# Fitting a nanobody to a phage ABA sandwich domain

How does a binder cover a surface that is part hydrocarbon, part exposed backbone and part charge? Burying nonpolar groups is usually favorable, but a polar group stripped of water needs a new partner, and this site mixes both kinds across helices, loops and strands. The target is a phage ABA sandwich domain-containing protein from Pseudomonadota, and the binder is a 119-residue nanobody.

Target sequence: MTTDRELLELAAKAAGIEINYARQRERDESVYQGIGLWTNTQTTWNPLTDDGDALRLAVTMNADITIGKSVKVVLFSPILKEEDSICGKWVVQGRNDASAVRECIVRAAASIGEDMP

Starting nanobody: QVQLVESGGGLVQAGGSLRLSCAASGYTDSINFMGWYRQAPGKERELVAGIYIILGGTYYADSVKGRFTISRDNAKNTVYLQMNSLKPEDTAVYYCAALSATEDRRLYWGQGTQVTVSS

Predicted structure:
């Protein structure tokens, strides 16, 4: 089972977003346990919960987004595997609200991150 | 159509530095990524370093991390690759490429520039 933190880390990998691991550790050692990724000392990134973060991720990754009774996302990566670009795909079945779209974008990006060397 | 023009390749001794430039022209509005790929004889072309235009994120292959730096001009259509501490293993043809959100999702390629690192 992939946690939200793990999904965000894989999606960040796919989009070339650098995580501030020192700031992550500082939060993880505190009583506060939020899941957004620290990308500098003052900013978190969470496309699962933030519409702007999700939209920018989708645009960055050349998304095709289909929203009907379900959500389908296809993302494209410039990274090559056996001479072909890696592509990420995800479907969220039976939901089409904003959270379903954000989830679908993040999971498609995470699938690219998982395939990256 | 997008046209990419590389410059800055050449012959350099190990430990030396080179700076590659790539200027994009033509229909550039849909470019979401620019990067540098390399191909040595008998090897597959690999992404060496890249920049995602909108988020500003960067990618580096493990083999060049800490030695190569990709950057982008404020006039967003030009990227540079600063290559420091060059090794003979870095010898390859370096290609600038741009990913466009056109109908085919295609990479546009430059002509390539040779980088040769002698020991």
């Amino acid at each position: 089972m992939t946690t939200d933190r793990e999904l965000l880390e894989l999606a960040a990998k796919a989009a070339g977003i650098e995580i501030n691991y020192a700031r992550q550790r500082e939060r993880d050692e505190s009583v506060y346990q939020g899941i957004g990724l620290w990308t500098n000392t003052q900013t978190t990134w969470n496309p699962l919960t933030d519409d702007g973060d999700a939209l920018r991720l989708a645009v960055t990754m050349n998304a095709d987004i289909t929203i009907g009774k379900s959500v389908k996302v296809v993302l494209f990566s410039p990274i090559l595997k056996e001479e072909d670009s890696i592509c990420g795909k995800w479907v969220v079945q039976g939901r089409n609200d904003a959270s379903a779209v954000r989830e679908c974008i993040v999971r498609a990006a995470a699938s690219i991150g998982e395939d990256m060397p | 159509q997008v046209q990419l023009v590389e410059s800055g390749g050449g012959l350099v001794q190990a430990g030396g530095s080179l700076r590659l430039s790539c200027a994009a022209s033509g229909y550039t509005d849909s470019i979401n990524f620019m990067g540098w790929y390399r191909q040595a004889p008998g090897k597959e072309r690999e992404l060496v370093a890249g920049i995602y235009i909108i988020l500003g994120g960067t990618y580096y292959a493990d083999s060049v991390k800490g030695r190569f730096t990709i950057s982008r001009d404020n006039a967003k259509n030009t990227v540079y690759l600063q290559m420091n501490s060059l090794k003979p293993e870095d010898t390859a043809v370096y290609y600038c490429a741009a990913l466009s959100a056109t109908e085919d999702r295609r990479l546009y390629w430059g002509q390539g520039t040779q980088v040769t690192v002698s020991s």

Every structure and outcome here is computed, and none is measured in an assay. Numbering runs sequentially along each chain, without an antibody numbering scheme.

At the outset, the binder's CDR2 loop lies against the target's Ala14 to Gly16 and the helix carrying Arg56, Val59 and Thr60. CDR1 reaches target Val59, Asn62 and Pro78, while CDR3 meets Asn62, Asp64, Phe76 and Pro78. Framework residues touch the target loop from Pro78 to Glu83. Each mutant is built on, and compared with, the template, meaning the best design so far.

## 1. p.Leu55Asn + p.Thr58Ile

If the binder undergoes p.Leu55Asn + p.Thr58Ile, its complex with the target is predicted to form less readily. In the template's CDR2, Leu55 rests on target Arg56 and Thr60, and Thr58 makes a backbone hydrogen bond with target Gly16. The mutant has no reliable pose to inspect. A polar amide may be a poor substitute for leucine, but either edit could be responsible. Neither is kept.

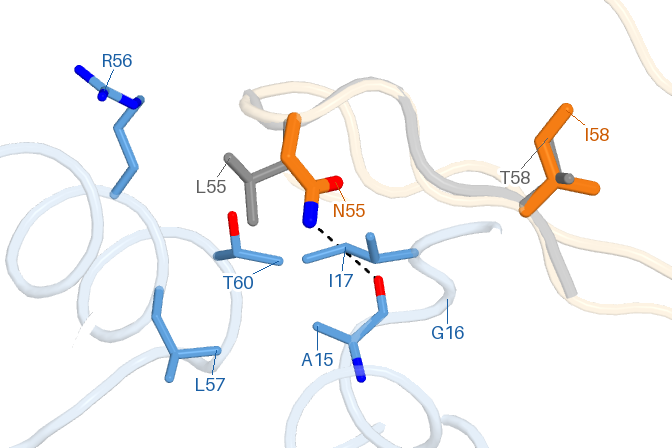
The p.Leu55Asn + p.Thr58Ile edits near target Gly16, Arg56 and Thr60, with old side chains gray, new ones orange and target residues blue. The close-ups each come from a single predicted structure, whose polar contacts are dashed; only those that persist from model to model count as bonds in the text.

## 2. p.Leu55Phe + p.Gly57Glu

In simulations, the p.Leu55Phe + p.Gly57Glu mutant is predicted to bind far less favorably than the template. Again the placement is too uncertain to read contacts from. One edit puts a rigid ring where leucine met the target helix, and the other adds bulk and charge where Gly57 grazed target Ala15 and Gly16. Crowding is plausible at either spot, and both edits are dropped.

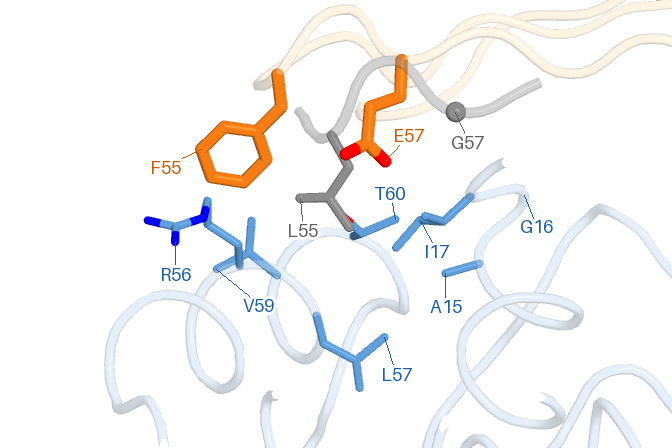
The p.Leu55Phe + p.Gly57Glu edits beside target Ala15, Gly16, Arg56 and Thr60.

## 3. p.Ile54Val + p.Arg105Gly

The p.Ile54Val + p.Arg105Gly mutant is expected to engage the target about as strongly as the template does. Residue 54 of CDR2 shifts from target Val59 to Thr60. In CDR3, Arg105 gives up a salt bridge with target Asp64, a hydrogen bond to the Asn62 backbone and most of its contact with Phe76. Binder Leu99 also leaves target Pro78, while framework Arg45 picks up target Leu80. The contacts do not explain why such losses cost so little. The template stays.

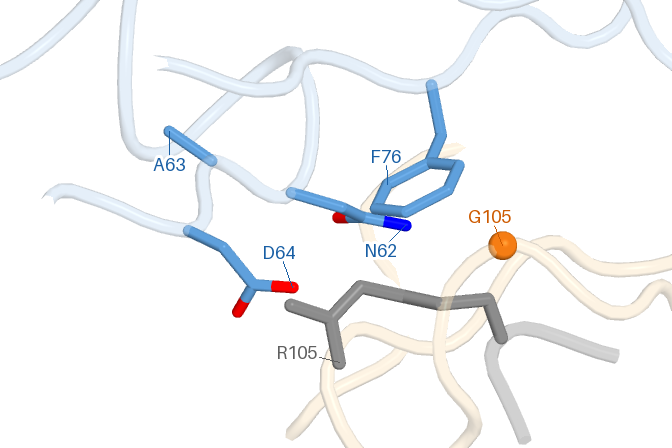
The p.Arg105Gly edit opposite target Asn62, Asp64 and Phe76.

## 4. p.Leu55Met + p.Ser100Leu

The pair p.Leu55Met + p.Ser100Leu leaves the binder's modelled hold on the target tighter. Met55 keeps leucine's contacts with target Arg56 and Thr60 and adds Ile17 and Leu57, as a longer, flexible nonpolar chain might. In CDR3, Ser100 only brushed target Asn62, and Leu100 finds no stable partner. Binder Tyr37, Arg45 and Leu107 also gain contacts with target Glu82, the arginine through a salt bridge. Methionine is the more obvious contributor, though it is not tested alone. Both edits enter the template.

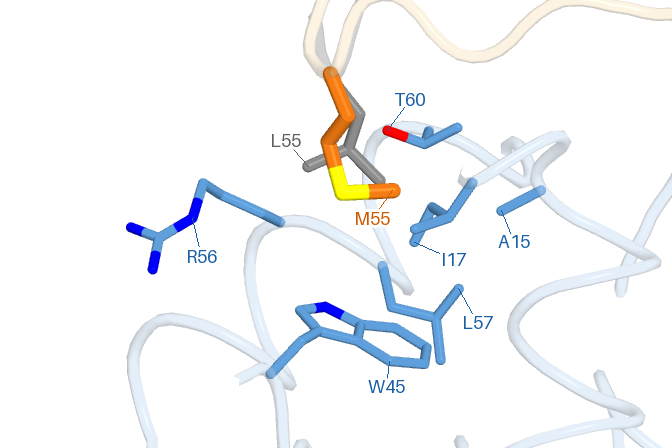
The p.Leu55Met edit among target Ile17, Arg56, Leu57 and Thr60.

## 5. p.Asn32Thr + p.Ala101Gln

With p.Asn32Thr + p.Ala101Gln, the complex is predicted to form about as readily as before. In CDR1, Asn32 donated a hydrogen bond to the backbone of target Val59, whereas Thr32 bonds to Asn62. Gln101 in CDR3 leans on that same asparagine, which alanine hardly reached, and some contacts with target Glu82 lapse. This looks like an even exchange of polar contacts, and it is not adopted.

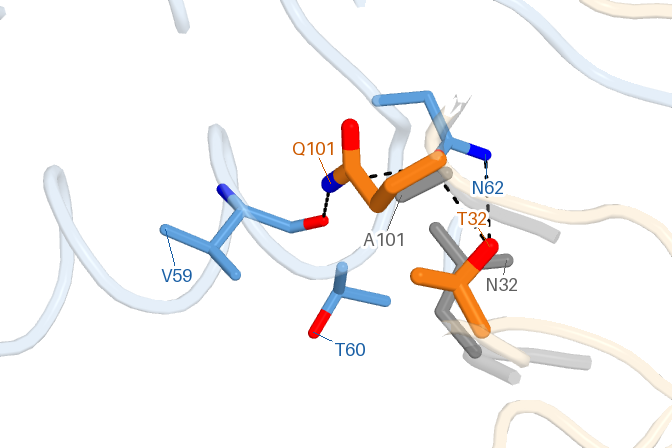
The p.Asn32Thr + p.Ala101Gln edits near target Val59, Thr60 and Asn62.

## 6. p.Arg105Tyr

The p.Arg105Tyr mutant is computed to bind less favorably than the template. Tyrosine still lies against target Asn62 and Phe76, but a neutral hydrogen bond replaces the salt bridge to Asp64. The bond to the Asn62 backbone goes, as do contacts with target Asp84 and Glu82. Lost charge alone is an incomplete explanation, since glycine was tolerated in mutant 3, so the stiff ring may also fit awkwardly. Arg105 stays.

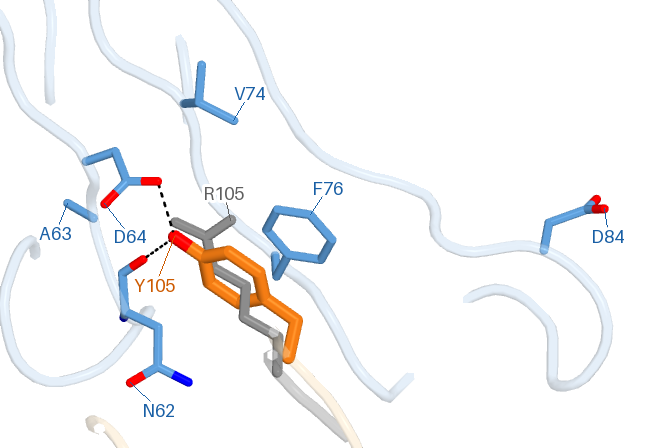
The p.Arg105Tyr edit facing target Asn62, Asp64, Phe76 and Asp84.

## 7. p.Asn32Ile + p.Ile54Thr

The p.Asn32Ile + p.Ile54Thr mutant is predicted to engage the target less strongly than the template does. Ile32 touches target Asn62 but cannot replace asparagine's hydrogen bond to the Val59 backbone. The smaller, more polar Thr54 all but loses isoleucine's packing against Val59. Each edit seems to put the less suitable chemistry against the end of this target helix, and neither is carried forward.

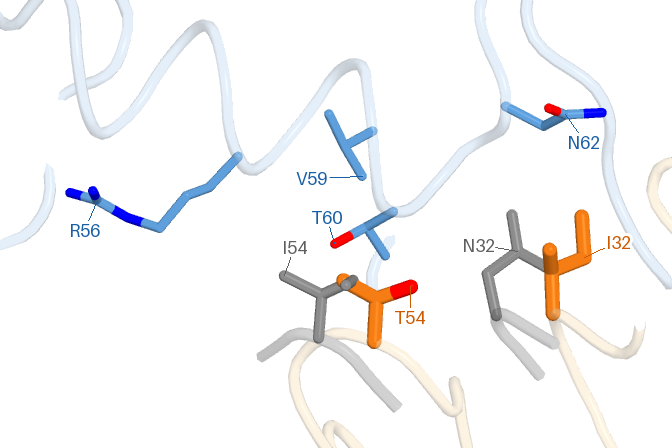
The p.Asn32Ile + p.Ile54Thr edits beside target Val59, Thr60 and Asn62.

## 8. p.Gly57Ala

The single edit p.Gly57Ala leaves the computed hold on the target much looser, and the mutant has no dependable pose. Gly57 only skims target Ala15, Gly16 and Ile17, yet one added methyl group is enough to upset the complex. Perhaps there is no room for a side chain, or CDR2 needs backbone angles that favor glycine. Either would also fit the glutamate in mutant 2. Glycine is retained.

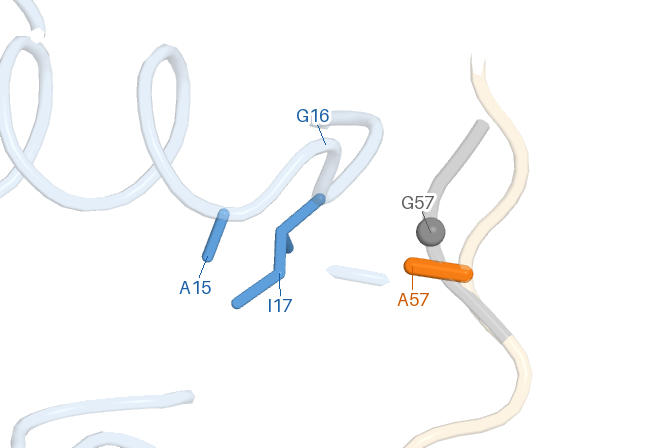
The p.Gly57Ala edit next to target Ala15, Gly16 and Ile17.

## 9. p.Ile54Leu + p.Leu99Trp

If the binder takes p.Ile54Leu + p.Leu99Trp, the complex is expected to form more readily. Leu54 keeps target Val59 and also reaches Arg56. In CDR3, Trp99 spans target Phe76, Ser77 and Pro78, where leucine touched only Phe76 and Pro78. A broad indole is a natural partner for phenylalanine and proline rings. Binder Tyr37 regains a hydrogen bond to the Pro78 backbone, and the gain comes despite lost contacts with target Glu82. The credit cannot be divided, and both edits join the template.

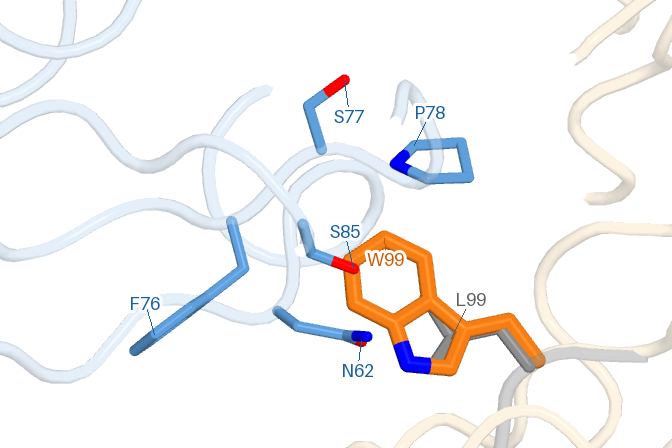
The p.Leu99Trp edit against target Phe76, Ser77 and Pro78.

## 10. p.Leu54Ile + p.Arg105Gln

In simulations, the p.Leu54Ile + p.Arg105Gln mutant is predicted to bind less favorably than the template. Returning to isoleucine forfeits target Arg56. Gln105 retains target Phe76 but loses Asn62 and the salt bridge with Asp64. Framework Glu44 also comes close to target Glu83, pairing like charges. Any of these could contribute, and the template is unchanged.

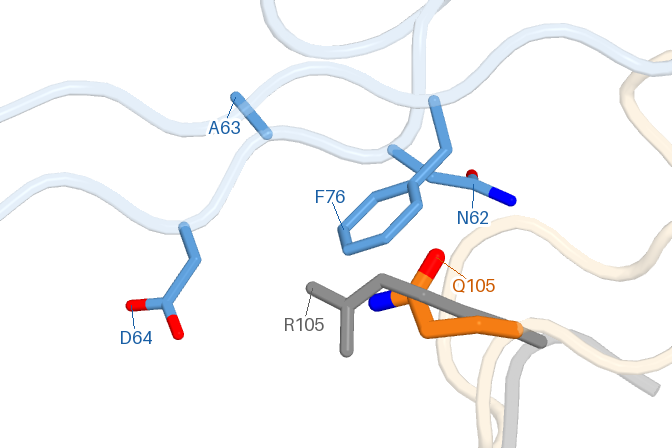
The p.Arg105Gln edit near target Asn62, Asp64 and Phe76.

## 11. p.Asn32Asp + p.Tyr52Trp

The p.Asn32Asp + p.Tyr52Trp mutant is predicted to engage the target far less strongly than the template does. Asp32 still bonds to target Asn62 but loses the backbone of Val59 and Thr60, as expected of a carboxylate that cannot donate to carbonyls. In CDR2, Trp52 gives up tyrosine's hydrogen bond to the target Ala14 backbone and its contact with Met61. Binder Leu54 and Met55 lose helix contacts too, suggesting that the larger ring props the loop away. Both edits are discarded.

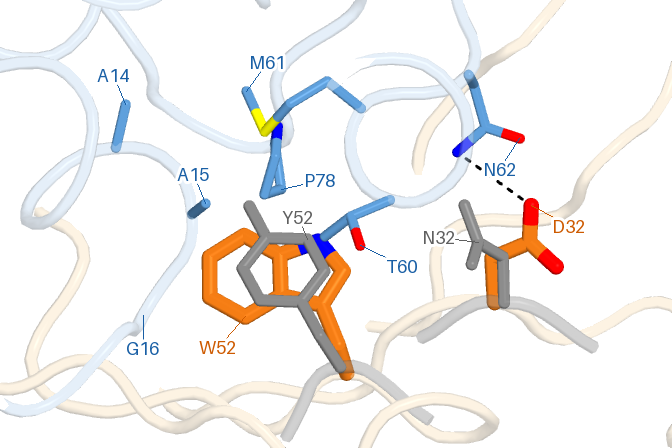
The p.Asn32Asp + p.Tyr52Trp edits among target Ala14, Thr60, Met61, Asn62 and Pro78.

## 12. p.Tyr52Phe

The edit p.Tyr52Phe leaves the predicted hold on the target tighter. Removing the hydroxyl sacrifices the hydrogen bond to target Ala14, but the ring keeps Ala15, Thr60, Met61 and Pro78 and adds Ile79. In these largely nonpolar surroundings, the hydroxyl may have cost more to bury than its bond repaid. Elsewhere, binder Tyr37 and Arg105 lose bonds to the backbone of target Pro78 and Asn62, respectively, while Arg105 gains a backbone bond with target Asp84. Phe52 goes into the template.

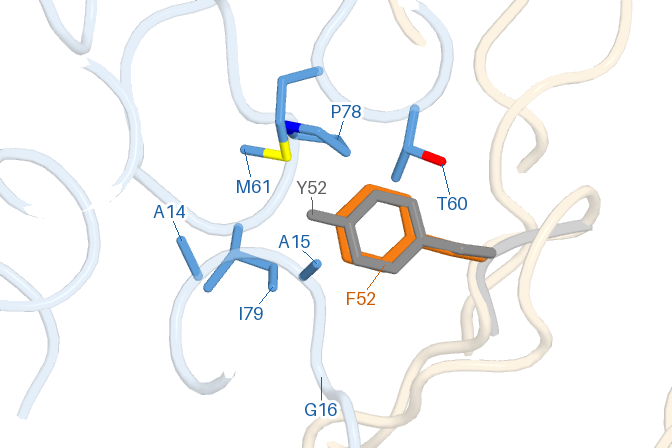
The p.Tyr52Phe edit surrounded by target Ala14, Ala15, Thr60, Met61, Pro78 and Ile79.

## 13. p.Tyr59Trp + p.Arg106Tyr

With p.Tyr59Trp + p.Arg106Tyr, the complex is expected to form less readily. In CDR2, Tyr59 touched target Ile79 and Met116, but tryptophan keeps only Ile79. In CDR3, Tyr106 trades arginine's contact with target Glu83 for Glu82 and Pro78, including a hydrogen bond to the proline backbone. Neighboring Arg105 loses target Asn62 and Asp64, so the new contacts may pull CDR3 out of position. Neither edit is kept.

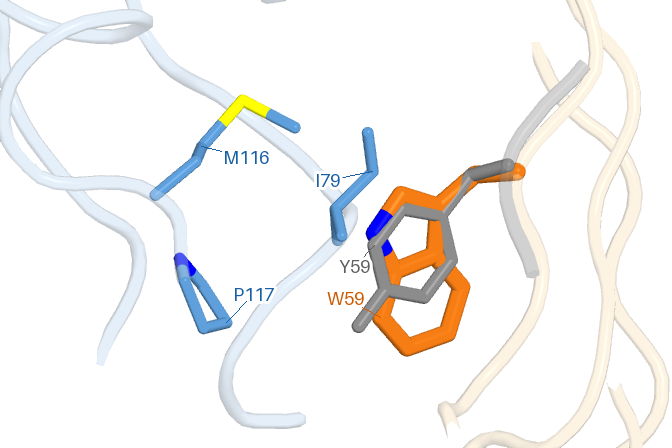
The p.Tyr59Trp edit by target Ile79, Met116 and Pro117.

## 14. p.Leu54Val + p.Thr58Ile

The p.Leu54Val + p.Thr58Ile mutant is expected to bind less favorably than the template. Val54 touches target Arg56 but no longer Val59, and binder Phe33 loses target Ile79. Ile58 preserves the hydrogen bond with target Gly16, which uses only backbone atoms. Shorter reach at 54 is a reasonable suspect, although p.Thr58Ile also featured in mutant 1 and cannot be cleared. The template stands.

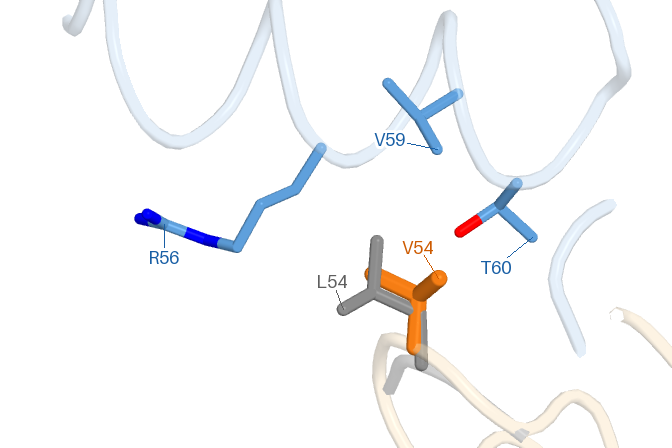
The p.Leu54Val edit along target Arg56, Val59 and Thr60.

## 15. p.Trp99Lys + p.Leu107Asn

The p.Trp99Lys + p.Leu107Asn mutant is computed to engage the target far less strongly than the template does, and its position on the target is unresolved. Trp99 covered target Phe76, Ser77 and Pro78, whereas Leu107 of CDR3 scarcely met target Glu83. Replacing the indole with a charged chain is the likelier cause, though Leu107 might help support the loop. Both original residues remain.

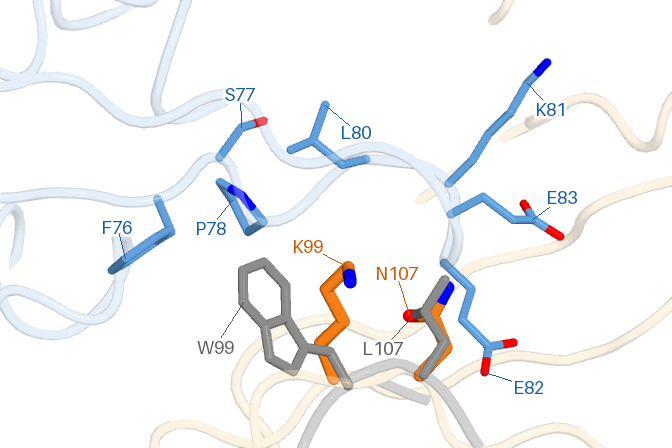
The p.Trp99Lys + p.Leu107Asn edits near target Phe76, Ser77, Pro78 and Glu83.

## 16. p.Arg105Tyr

On the current template, p.Arg105Tyr leaves the modelled hold looser. As in mutant 6, tyrosine lies on target Asn62 and Phe76 and hydrogen bonds to Asp64. It loses the salt bridge, the hydrogen bond to Asn62 and the contacts with Asp84. The same result on two templates suggests that arginine fits this polar patch better than an aromatic ring does, and arginine stays.

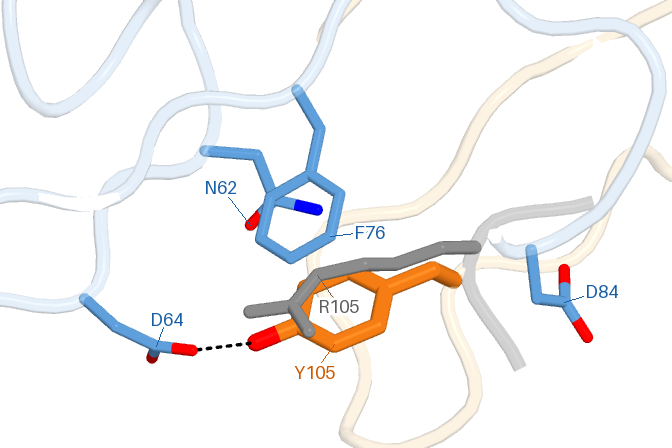
The p.Arg105Tyr edit amid target Asn62, Asp64, Phe76 and Asp84.

## 17. p.Met55Ile

If the binder undergoes p.Met55Ile, the complex is predicted to form about as readily. Isoleucine keeps target Ile17 but lets go of Arg56 and Thr60. Those helix contacts therefore seem dispensable here, and an aliphatic chain that reaches Ile17 may be enough. With no gain, Met55 stays.

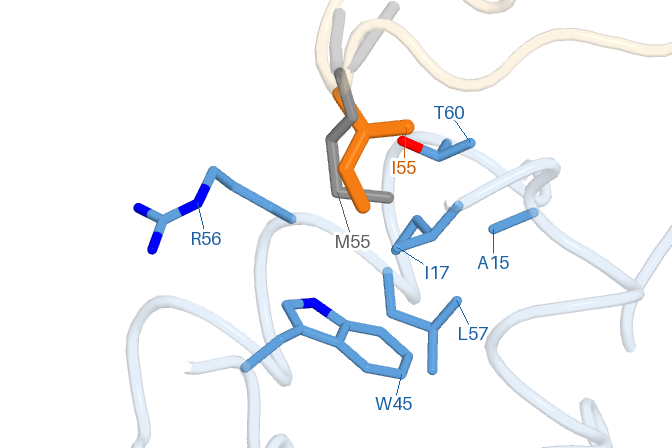
The p.Met55Ile edit near target Ile17, Arg56 and Thr60.

## 18. p.Asn32Tyr + p.Leu54Ser

In simulations, the p.Asn32Tyr + p.Leu54Ser mutant is predicted to bind much less favorably than the template. Tyr32 lies on target Asn62 and Pro78 but lacks asparagine's hydrogen bond to the Thr60 backbone. Ser54 touches Thr60 in place of Arg56 and Val59. Binder Phe52, Trp99 and Arg105 all shed contacts as well, suggesting a disturbance across the interface. Neither edit is taken.

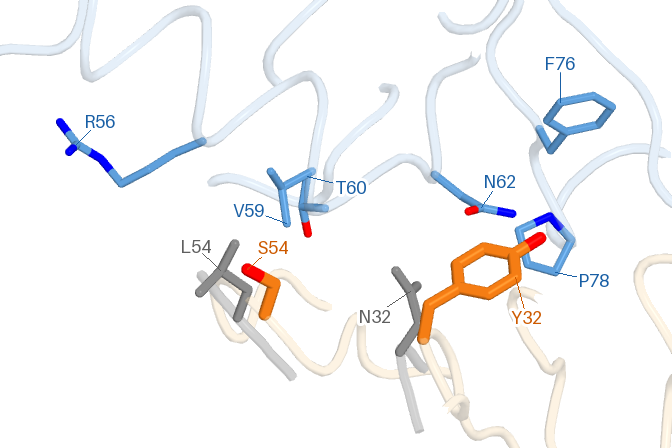
The p.Asn32Tyr + p.Leu54Ser edits around target Arg56, Val59, Thr60, Asn62 and Pro78.

## The resulting design

The best design overall is mutant 12, carrying p.Tyr52Phe + p.Ile54Leu + p.Leu55Met + p.Leu99Trp + p.Ser100Leu. It is predicted to bind far better than the starting nanobody, and its interface is modelled with confidence.

Final sequence: QVQLVESGGGLVQAGGSLRLSCAASGYTDSINFMGWYRQAPGKERELVAGIFILMGGTYYADSVKGRFTISRDNAKNTVYLQMNSLKPEDTAVYYCAAWLATEDRRLYWGQGTQVTVSS

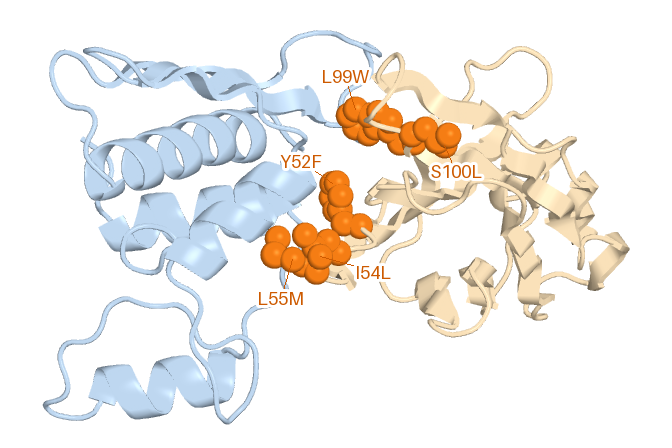
The whole final complex, with the target pale blue, the binder pale orange and side chains that differ from the start as orange spheres.

## What this target wants from a binder

The predictions favor well-fitted nonpolar side chains in CDR2. Binder position 52 prefers phenylalanine to tyrosine among target Ala15, Thr60, Met61, Pro78 and Ile79. Leucine at 54 spans target Arg56 and Val59, and methionine or isoleucine at 55 reaches target Ile17. Position 57 should stay glycine, beside the backbone bond from binder Thr58 to target Gly16.

Around target Phe76 to Ile79, the models favor broad hydrophobic cover from binder Trp99, supported by Phe33, Leu47 and Tyr59. At the polar margin, they favor a small hydrogen bond donor at binder position 32, asparagine or possibly threonine, and arginine at 105 facing target Asn62, Asp64 and Asp84. That arginine is preferred to tyrosine, though the glycine result suggests it is not indispensable.

The predictions argue most clearly against a side chain at binder position 57 and tyrosine at 105. Paired edits also caution against small polar residues at 54 or 55, extra ring bulk at 52, 55 or 59, a charge at 99, and acidic or bulky residues at 32, though none of these was tested alone.